The target is a glutaredoxin domain-containing protein from Chloroflexota.

Target sequence: MTRGSPLPIRMYARPDCEDSALARDRLRELGIPFVEINIDEDEEAARYVERLNRGFRSTPTIVFGDEAFYIVEPTVEQLDEALRRAGYEIPVRSP

Starting binder sequence: GVEVKLKYSIKNEKELKKVLKEAEKKLKEKGFTLASKEEREDVIEEMKVLIPKPDLGFFFLPAKKDGNRYAIKIAQERKGDIYEFELTARKKQ

Structure prediction before any mutation:
Amino acid sequence: MTRGSPLPIRMYARPDCEDSALARDRLRELGIPFVEINIDEDEEAARYVERLNRGFRSTPTIVFGDEAFYIVEPTVEQLDEALRRAGYEIPVRSP
Amino acid sequence: GVEVKLKYSIKNEKELKKVLKEAEKKLKEKGFTLASKEEREDVIEEMKVLIPKPDLGFFFLPAKKDGNRYAIKIAQERKGDIYEFELTARKKQ
């Protein structure tokens, strides 16, 4: 409905997870603000991720807005597409 | 990392079950024991709810191979009139 600003981002992650680092690096590269939640230190967050993922505490799990949608263990291409859907301007990568 | 990557496209939600049955066949050929029929059907119903929406969706199903636990991730994306699905298998610890 409204489009004023892009959806805020919450990334559920682990500090030593390679997939989390990939997403973190891409978000920082693009200059996109996000909140990172370490599920190793937050059991409620870990259980939330587990519910979303049918019993897996998969990281990263990235939630946009007030649960407007979410992505899990994305490739860079999937992350970029999700960011575009969330309202961020993301360059299209050449093949 | 990702052990298997399968990609599919459909134009009609009625084709969803056929595509997932094809994916199931290929996963079994690669040695995976898949989630129960009931669990797979539950995920299909969740996927159908998202198909009419212009959204990106992710779904997980448990699987096993060689004594190891795997997650089958299904990424569903609508691109205009086409619904794209990417299925990947990742070992879980």
């Amino acid at each position: 409905m409204t489009r004023g600003s892009p959806l805020p981002i919450r990334m559920y992650a682990r500090p030593d997870c390679e997939d989390s680092a990939l997403a973190r690096d891409r978000l920082r590269e693009l200059g996109i603000p996000f909140v990172e939640i370490n599920i190793d230190e937050d059991e409620e967050a870990a259980r939330y991720v587990e519910r979303l993922n049918r019993g897996f505490r998969s990281t990263p799990t990235i939630v946009f807005g007030d649960e407007a949608f979410y992505i899990v263990e994305p490739t860079v291409e999937q992350l970029d597409e999700a960011l575009r859907r969330a309202g961020y301007e993301i360059p299209v990568r050449s093949p | 990392g990702v052990e298997v990557k399968l990609k599919y496209s459909i134009k009609n939600e009625k084709e969803l079950k056929k595509v997932l049955k094809e994916a199931e066949k290929k996963l079994k050929e690669k040695g995976f024991t898949l989630a129960s029929k009931e669990e797979r059907e539950d995920v299909i119903e969740e996927m159908k709810v998202l198909i009419p929406k212009p959204d990106l969706g992710f779904f997980f199903l448990p699987a096993k191979k060689d004594g190891n636990r795997y997650a089958i991730k299904i990424a569903q994306e609508r691109k205009g009139d086409i619904y794209e699905f990417e299925l990947t298998a990742r070992k879980k610890q």

Every structure and effect on binding here is a computed estimate, presumably reasonable but never measured.

## Mutant 1

Can changing the binder's phenylalanine 32 to tyrosine and phenylalanine 58 to threonine beat the starting design? Yes, predicted binding is far better, and this becomes the baseline.

Position 32 makes no lasting contact either way. Binder Phe58 lies against target Ile71, Val72 and Gln78, with a backbone hydrogen bond to Tyr70. Thr58 keeps the Ile71 contact and hydrogen-bonds to Val72's backbone, while binder Glu46 gains a bond to target Tyr70. A small polar side chain may suit this strand's backbone, though neither mutation is tested alone.

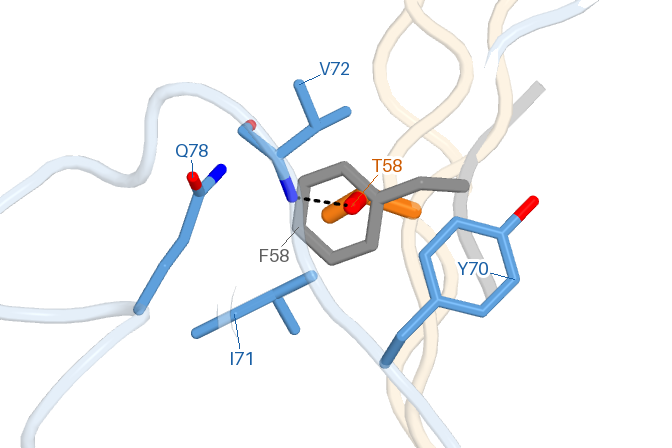
Phenylalanine 58 to threonine, with the old side chain gray, the new one orange, and target Tyr70, Ile71, Val72 and Gln78 blue. These views use one predicted model apiece and draw its polar contacts as dashes; some don't hold up in repeat predictions, and the text doesn't count them.

## Mutant 2

Does changing phenylalanine 60 to methionine and arginine 69 to lysine improve, impair or maintain binding? The prediction is that it impairs it.

Binder Phe60 touches target Asn53, Phe56, Ser58, Val72 and Glu73, whereas Met60 keeps only Asn53 and Val72. Binder Lys69 still meets target Phe56 but lacks arginine's hydrogen bond to the Gly55 backbone. Either loss could matter.

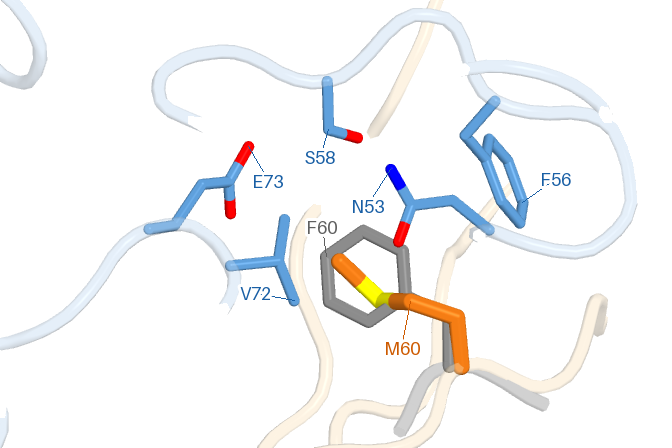
Phenylalanine 60 to methionine, beside target Asn53, Phe56 and Val72.

## Mutant 3

True or false: with arginine 69 to lysine alone, is the binder weaker than the baseline? True, it is predicted to bind far less well.

The charge and the contact with target Phe56 remain, but the bond to target Gly55 again disappears. Arginine's longer, branched tip probably reaches backbone that lysine cannot.

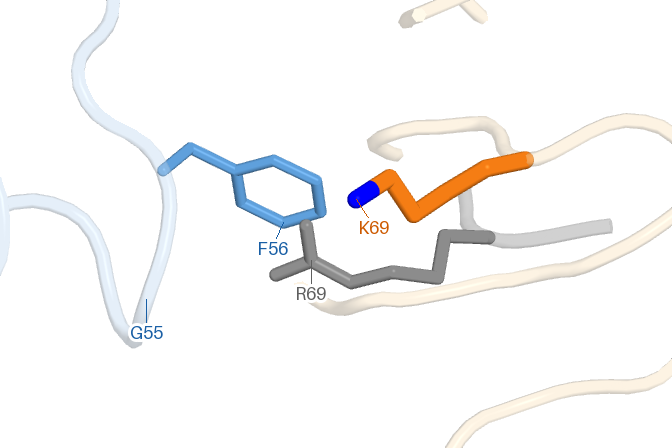
Arginine 69 to lysine, beside target Gly55 and Phe56.

## Mutant 4

Can a mutant with aspartate 55 to leucine and leucine 56 to phenylalanine out-bind the baseline? No, it is predicted to fall far short.

In the baseline's loop, Asp55 forms a salt bridge with target Arg85, and Leu56 nestles against target Phe69, Glu81, Ala82 and Arg85. The mutant cannot be placed reliably on the target, so crowding by the larger side chains is only a guess.

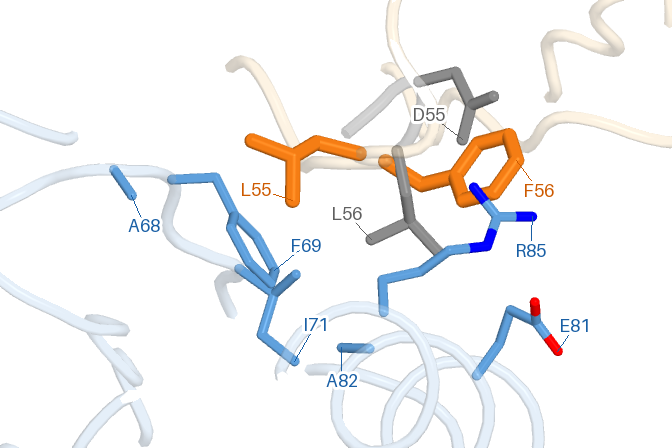
Aspartate 55 to leucine and leucine 56 to phenylalanine, overlaid on the earlier pose near target Phe69, Glu81 and Arg85.

## Mutant 5

Will isoleucine 51 to methionine with phenylalanine 60 to methionine improve, impair or maintain binding? Computed binding improves, and both mutations join the baseline.

Position 51, in the binder's second helix, has no consistent contact before or after. Binder Met60 touches target Asn53, Val72 and Glu73, a smaller patch than phenylalanine covers, so contacts do not explain the gain. Mutant 2's milder setback compared with mutant 3 hints that Met60 helps.

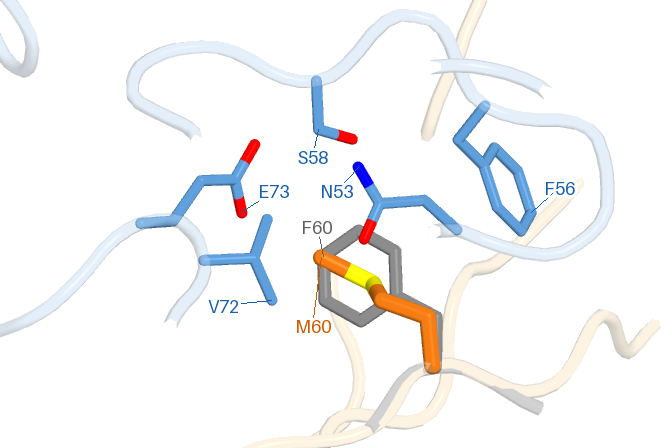
Phenylalanine 60 to methionine, beside target Asn53, Val72 and Glu73.

## Mutant 6

Is it true that alanine 71 to leucine weakens binding? It is, and the predicted loss is large.

Ala71, on the binder's third strand, sits directly against target Phe56. The mutant has no dependable modelled position, which suggests that this spot lacks room for leucine.

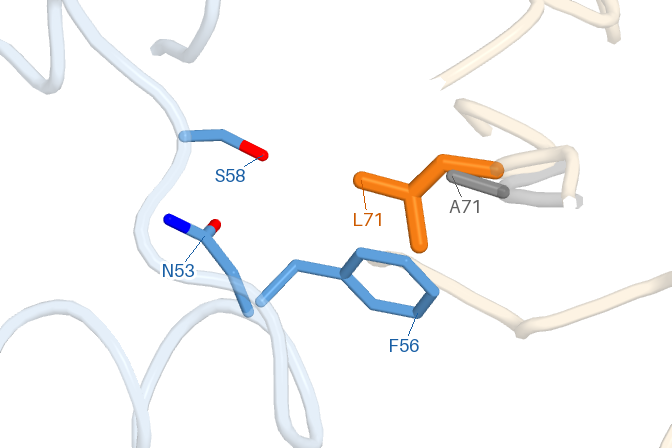
Alanine 71 to leucine, beside target Asn53, Phe56 and Ser58.

## Mutant 7

Can glutamate 46 to phenylalanine with lysine 92 to glutamine beat the baseline? No, expected binding is far worse.

Binder Glu46 pairs with target Arg54 and hydrogen-bonds to Tyr70. Binder Lys92 pairs with target Glu73, bonds to Ser58 and touches Phe56. Removing both charges plausibly costs both salt bridges, but the mutant's placement is too uncertain to tell.

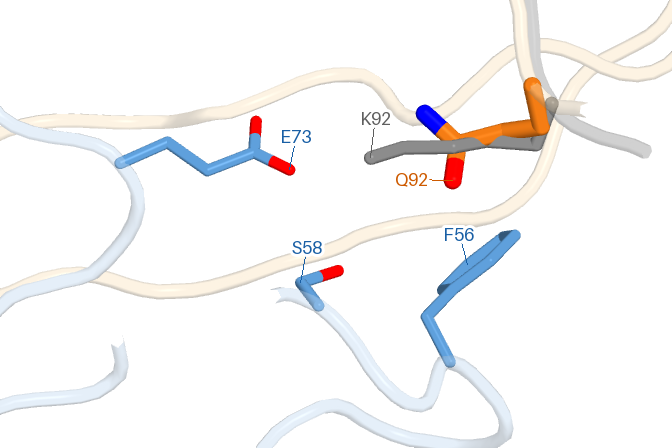
Lysine 92 to glutamine, beside target Phe56, Ser58 and Glu73.

## Mutant 8

Do methionine 60 to tyrosine and lysine 73 to methionine help, hurt or preserve binding? They are predicted to hurt it badly.

Binder Tyr60 adds a hydrogen bond to target Glu73. However, binder Met73 only grazes the surface where lysine bonds to target Gln78 and the Glu73 backbone, and binder Arg90 loses its salt bridge to target Asp19. These polar losses may outweigh the new bond.

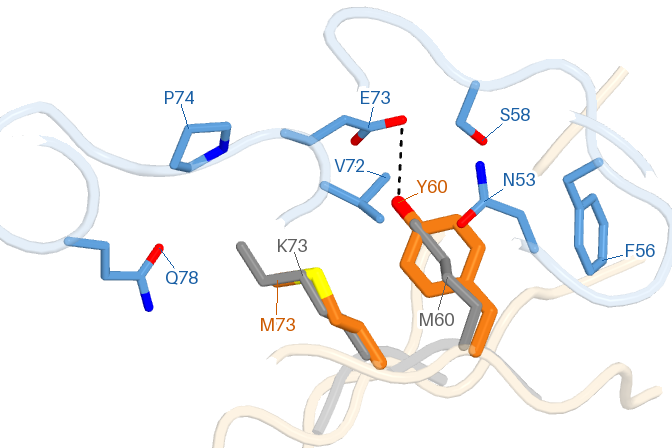
Methionine 60 to tyrosine and lysine 73 to methionine, near target Phe56, Glu73 and Gln78.

## Mutant 9

True or false: do proline 54 to lysine and methionine 60 to leucine leave the binder behind the baseline? True, modelled binding is weaker.

Binder Lys54 gives up proline's backbone bond to target Arg85 and bonds to the target's Glu67 backbone instead. Binder Leu60 trades target Val72 and Glu73 for Phe56, and binder Arg69 loses its bond to target Gly55. The blame cannot be assigned to one mutation.

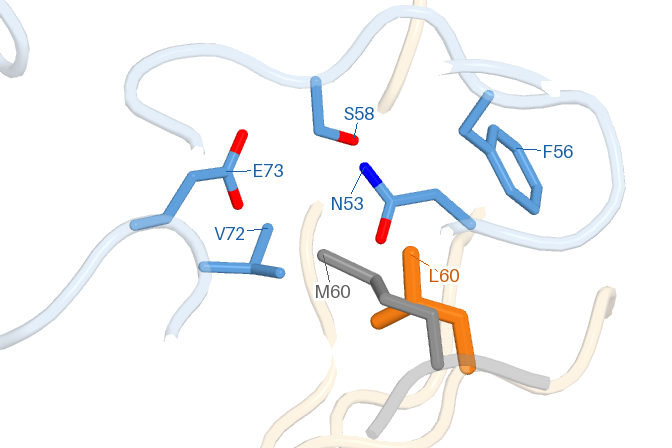
Methionine 60 to leucine, beside target Asn53, Phe56, Val72 and Glu73.

## Mutant 10

Can valine 43 to glutamine out-bind the baseline? No, it falls far short in the prediction.

This helical binder position still touches target Arg54 and now hydrogen-bonds to it. Meanwhile, the bonds from binder Glu46 to target Tyr70 and binder Pro54 to target Arg85 vanish. The added bond may come at the expense of the wider fit.

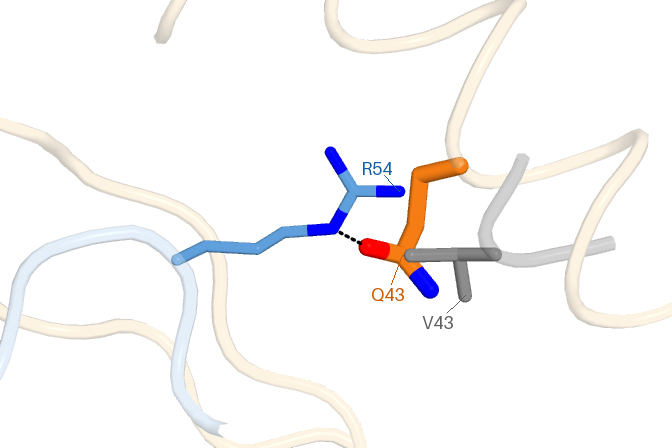
Valine 43 to glutamine, beside target Arg54.

## Mutant 11

Does binding rise, fall or hold with threonine 58 to arginine and arginine 69 to isoleucine? It is expected to fall sharply.

Binder Thr58 and Arg69 bond to the target backbone at Val72 and Gly55, respectively. Arginine may be too long for the first site, and isoleucine's side chain cannot hydrogen-bond at the second. No trustworthy complex emerges to check either idea.

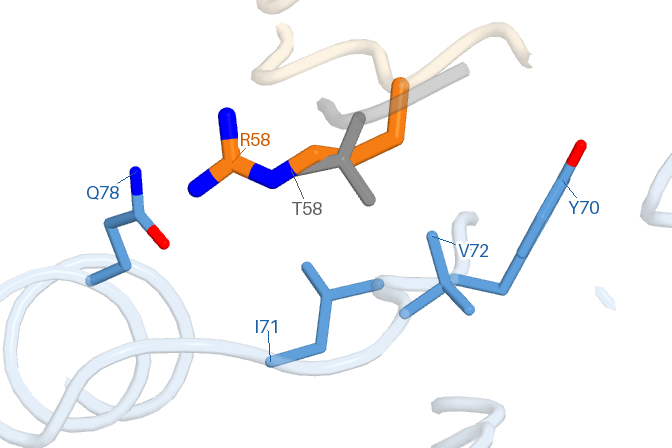
Threonine 58 to arginine, beside target Tyr70, Ile71 and Val72.

## Mutant 12

True or false: does aspartate 55 to alanine weaken binding? False, predicted binding is better, and Ala55 enters the baseline.

Binder Ala55 gives up the salt bridge to target Arg85, keeps the backbone bond to it, and settles against target Phe69. Binder Met60 also reaches target Ser58. An exposed salt bridge often contributes little, so a small nonpolar contact may be worth more here.

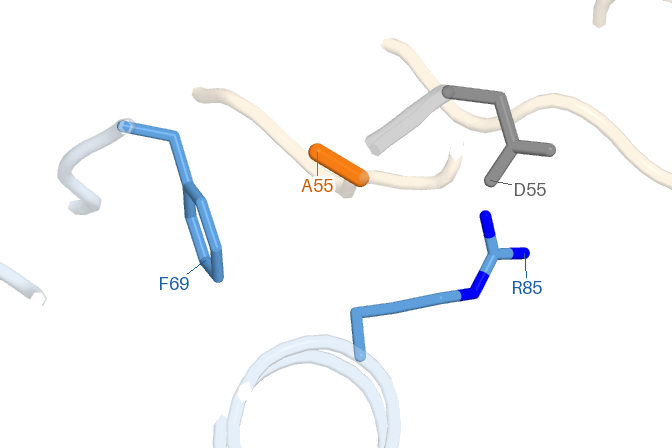
Aspartate 55 to alanine, beside target Phe69 and Arg85.

## Mutant 13

Can leucine 50 to tyrosine with arginine 69 to lysine surpass the baseline? No, computed binding is much weaker.

Binder Tyr50 rests on target Phe69, which leucine only brushes. Yet binder Lys69 again lacks the bond to target Gly55, and binder Thr58 loses a backbone pairing with target Tyr70. Given mutant 3, lysine is the likelier cause.

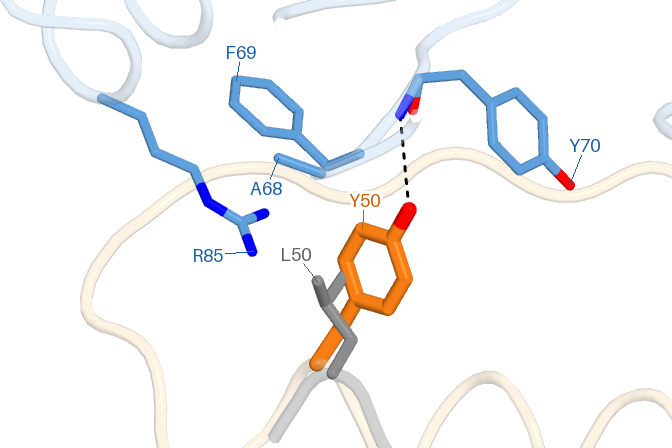
Leucine 50 to tyrosine, beside target Ala68 and Phe69.

## Mutant 14

Do leucine 56 to isoleucine and arginine 78 to phenylalanine improve, impair or maintain binding? They are expected to impair it.

Binder Ile56 extends leucine's contact with target Glu81 to Gln78 and Ala82. Binder Phe78 loses arginine's backbone bond to target Arg85 and finds no stable partner, while binder Ala55 leaves target Phe69. The extra packing apparently fails to compensate.

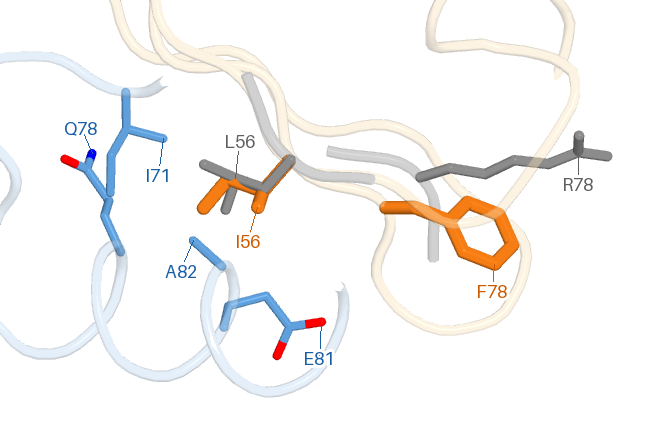
Leucine 56 to isoleucine and arginine 78 to phenylalanine, with target Gln78, Glu81 and Ala82.

## Mutant 15

Is it true that leucine 56 to histidine with leucine 61 to glycine binds less well than the baseline? Yes, by a wide predicted margin.

Binder Leu56 leans on target Glu81, while binder Leu61 only skims target Arg54 and Phe56. The mutant's docking is uncertain. Glycine could destabilize the binder's second strand, or histidine could fit the loop poorly.

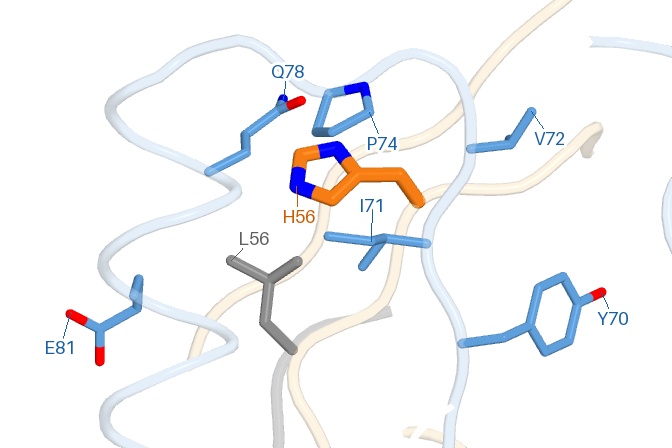
Leucine 56 to histidine, overlaid on the earlier pose near target Ile71, Gln78 and Glu81.

## Mutant 16

Will alanine 55 to proline and proline 62 to tyrosine strengthen, weaken or preserve binding? Modelled binding weakens greatly.

Binder Pro55 touches target Arg85 but loses alanine's backbone bond to it and the contact with target Phe69. Binder Tyr62 meets target Phe56, as proline does. Adding one proline and removing another may reshape the backbone, consistent with binder Thr58 losing its pairing with target Tyr70.

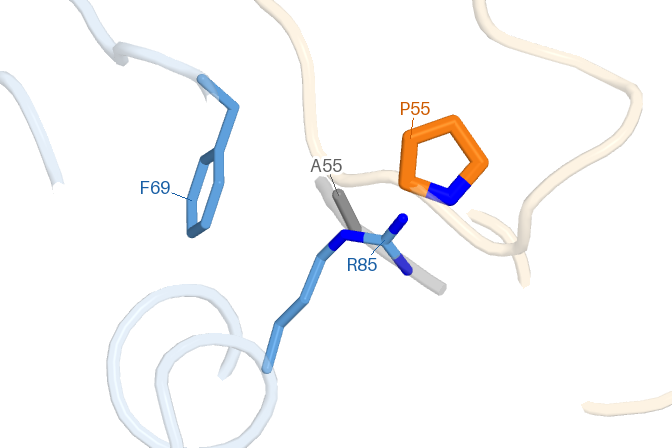
Alanine 55 to proline, beside target Phe69 and Arg85.

## Mutant 17

Can aspartate 42 to glutamate with arginine 78 to proline outdo the baseline? No, predicted binding is far poorer.

Binder position 42 keeps its salt bridge with target Arg54. Binder Pro78 lacks arginine's backbone bond to target Arg85, and binder Ala55 loses its own. Proline, which has no backbone hydrogen to donate, may disturb this region, though it is not tested alone.

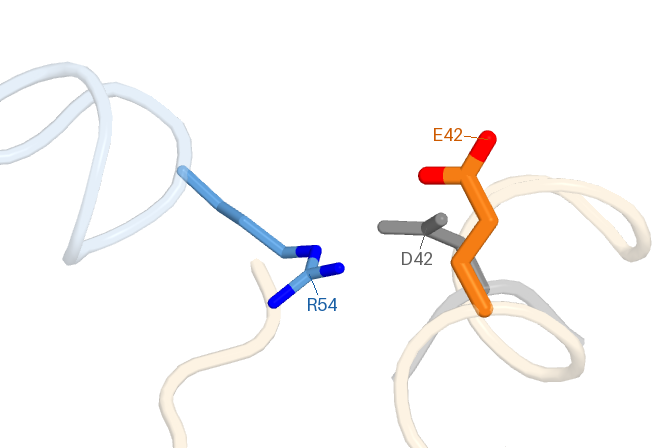
Aspartate 42 to glutamate, beside target Arg54.

## Mutant 18

Do proline 62 to alanine and alanine 75 to leucine improve, impair or maintain binding? They impair it, according to the prediction.

Binder Ala62 retains the contact with target Phe56, and binder Leu75 firms up a faint contact with target Gln78. Elsewhere, binder Met60 parts from target Phe56 and Ser58, and binder Glu46 loses its bond to target Tyr70, suggesting an unfavorable shift.

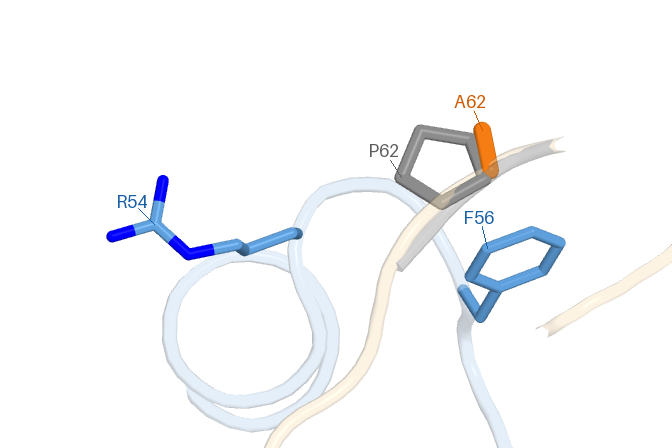
Proline 62 to alanine, beside target Arg54 and Phe56.

## What the predictions favor

The best design is mutant 12, predicted to bind far better than the start. It carries Tyr32, Met51, Ala55, Thr58 and Met60.

Final binder sequence: GVEVKLKYSIKNEKELKKVLKEAEKKLKEKGYTLASKEEREDVIEEMKVLMPKPALGTFMLPAKKDGNRYAIKIAQERKGDIYEFELTARKKQ

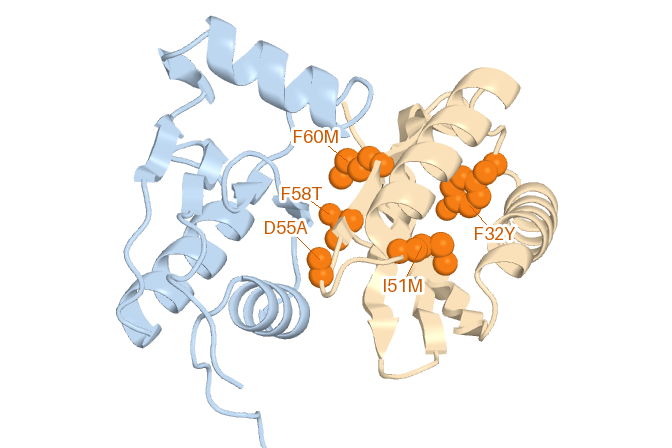
The final complex, with the target pale blue, the binder pale orange, and side chains that differ from the start as orange spheres.

The predictions favor a binder that surrounds target Phe56 with flexible Met60, compact Pro62, tiny Ala71, and long Arg69 and Lys92. They also favor hydrogen bonds to the target backbone, from binder Arg69 to Gly55, from small polar Thr58 to Tyr70 and Val72, and from Lys73 to Glu73.

Around this center, the binder's acidic Asp42 and Glu46 and nonpolar Val43 meet target Arg54, while its basic Arg90 and Lys92 meet target Glu73. Small Ala55 and Arg78 in the binder hold target Arg85 through backbone bonds.

The clearest changes to avoid in the binder are lysine at 69, leucine at 71 and glutamine at 43. Paired mutations argue more tentatively against bulkier residues at 55 and 56, proline at 55 or 78, and removing the charges at 46, 73 and 92.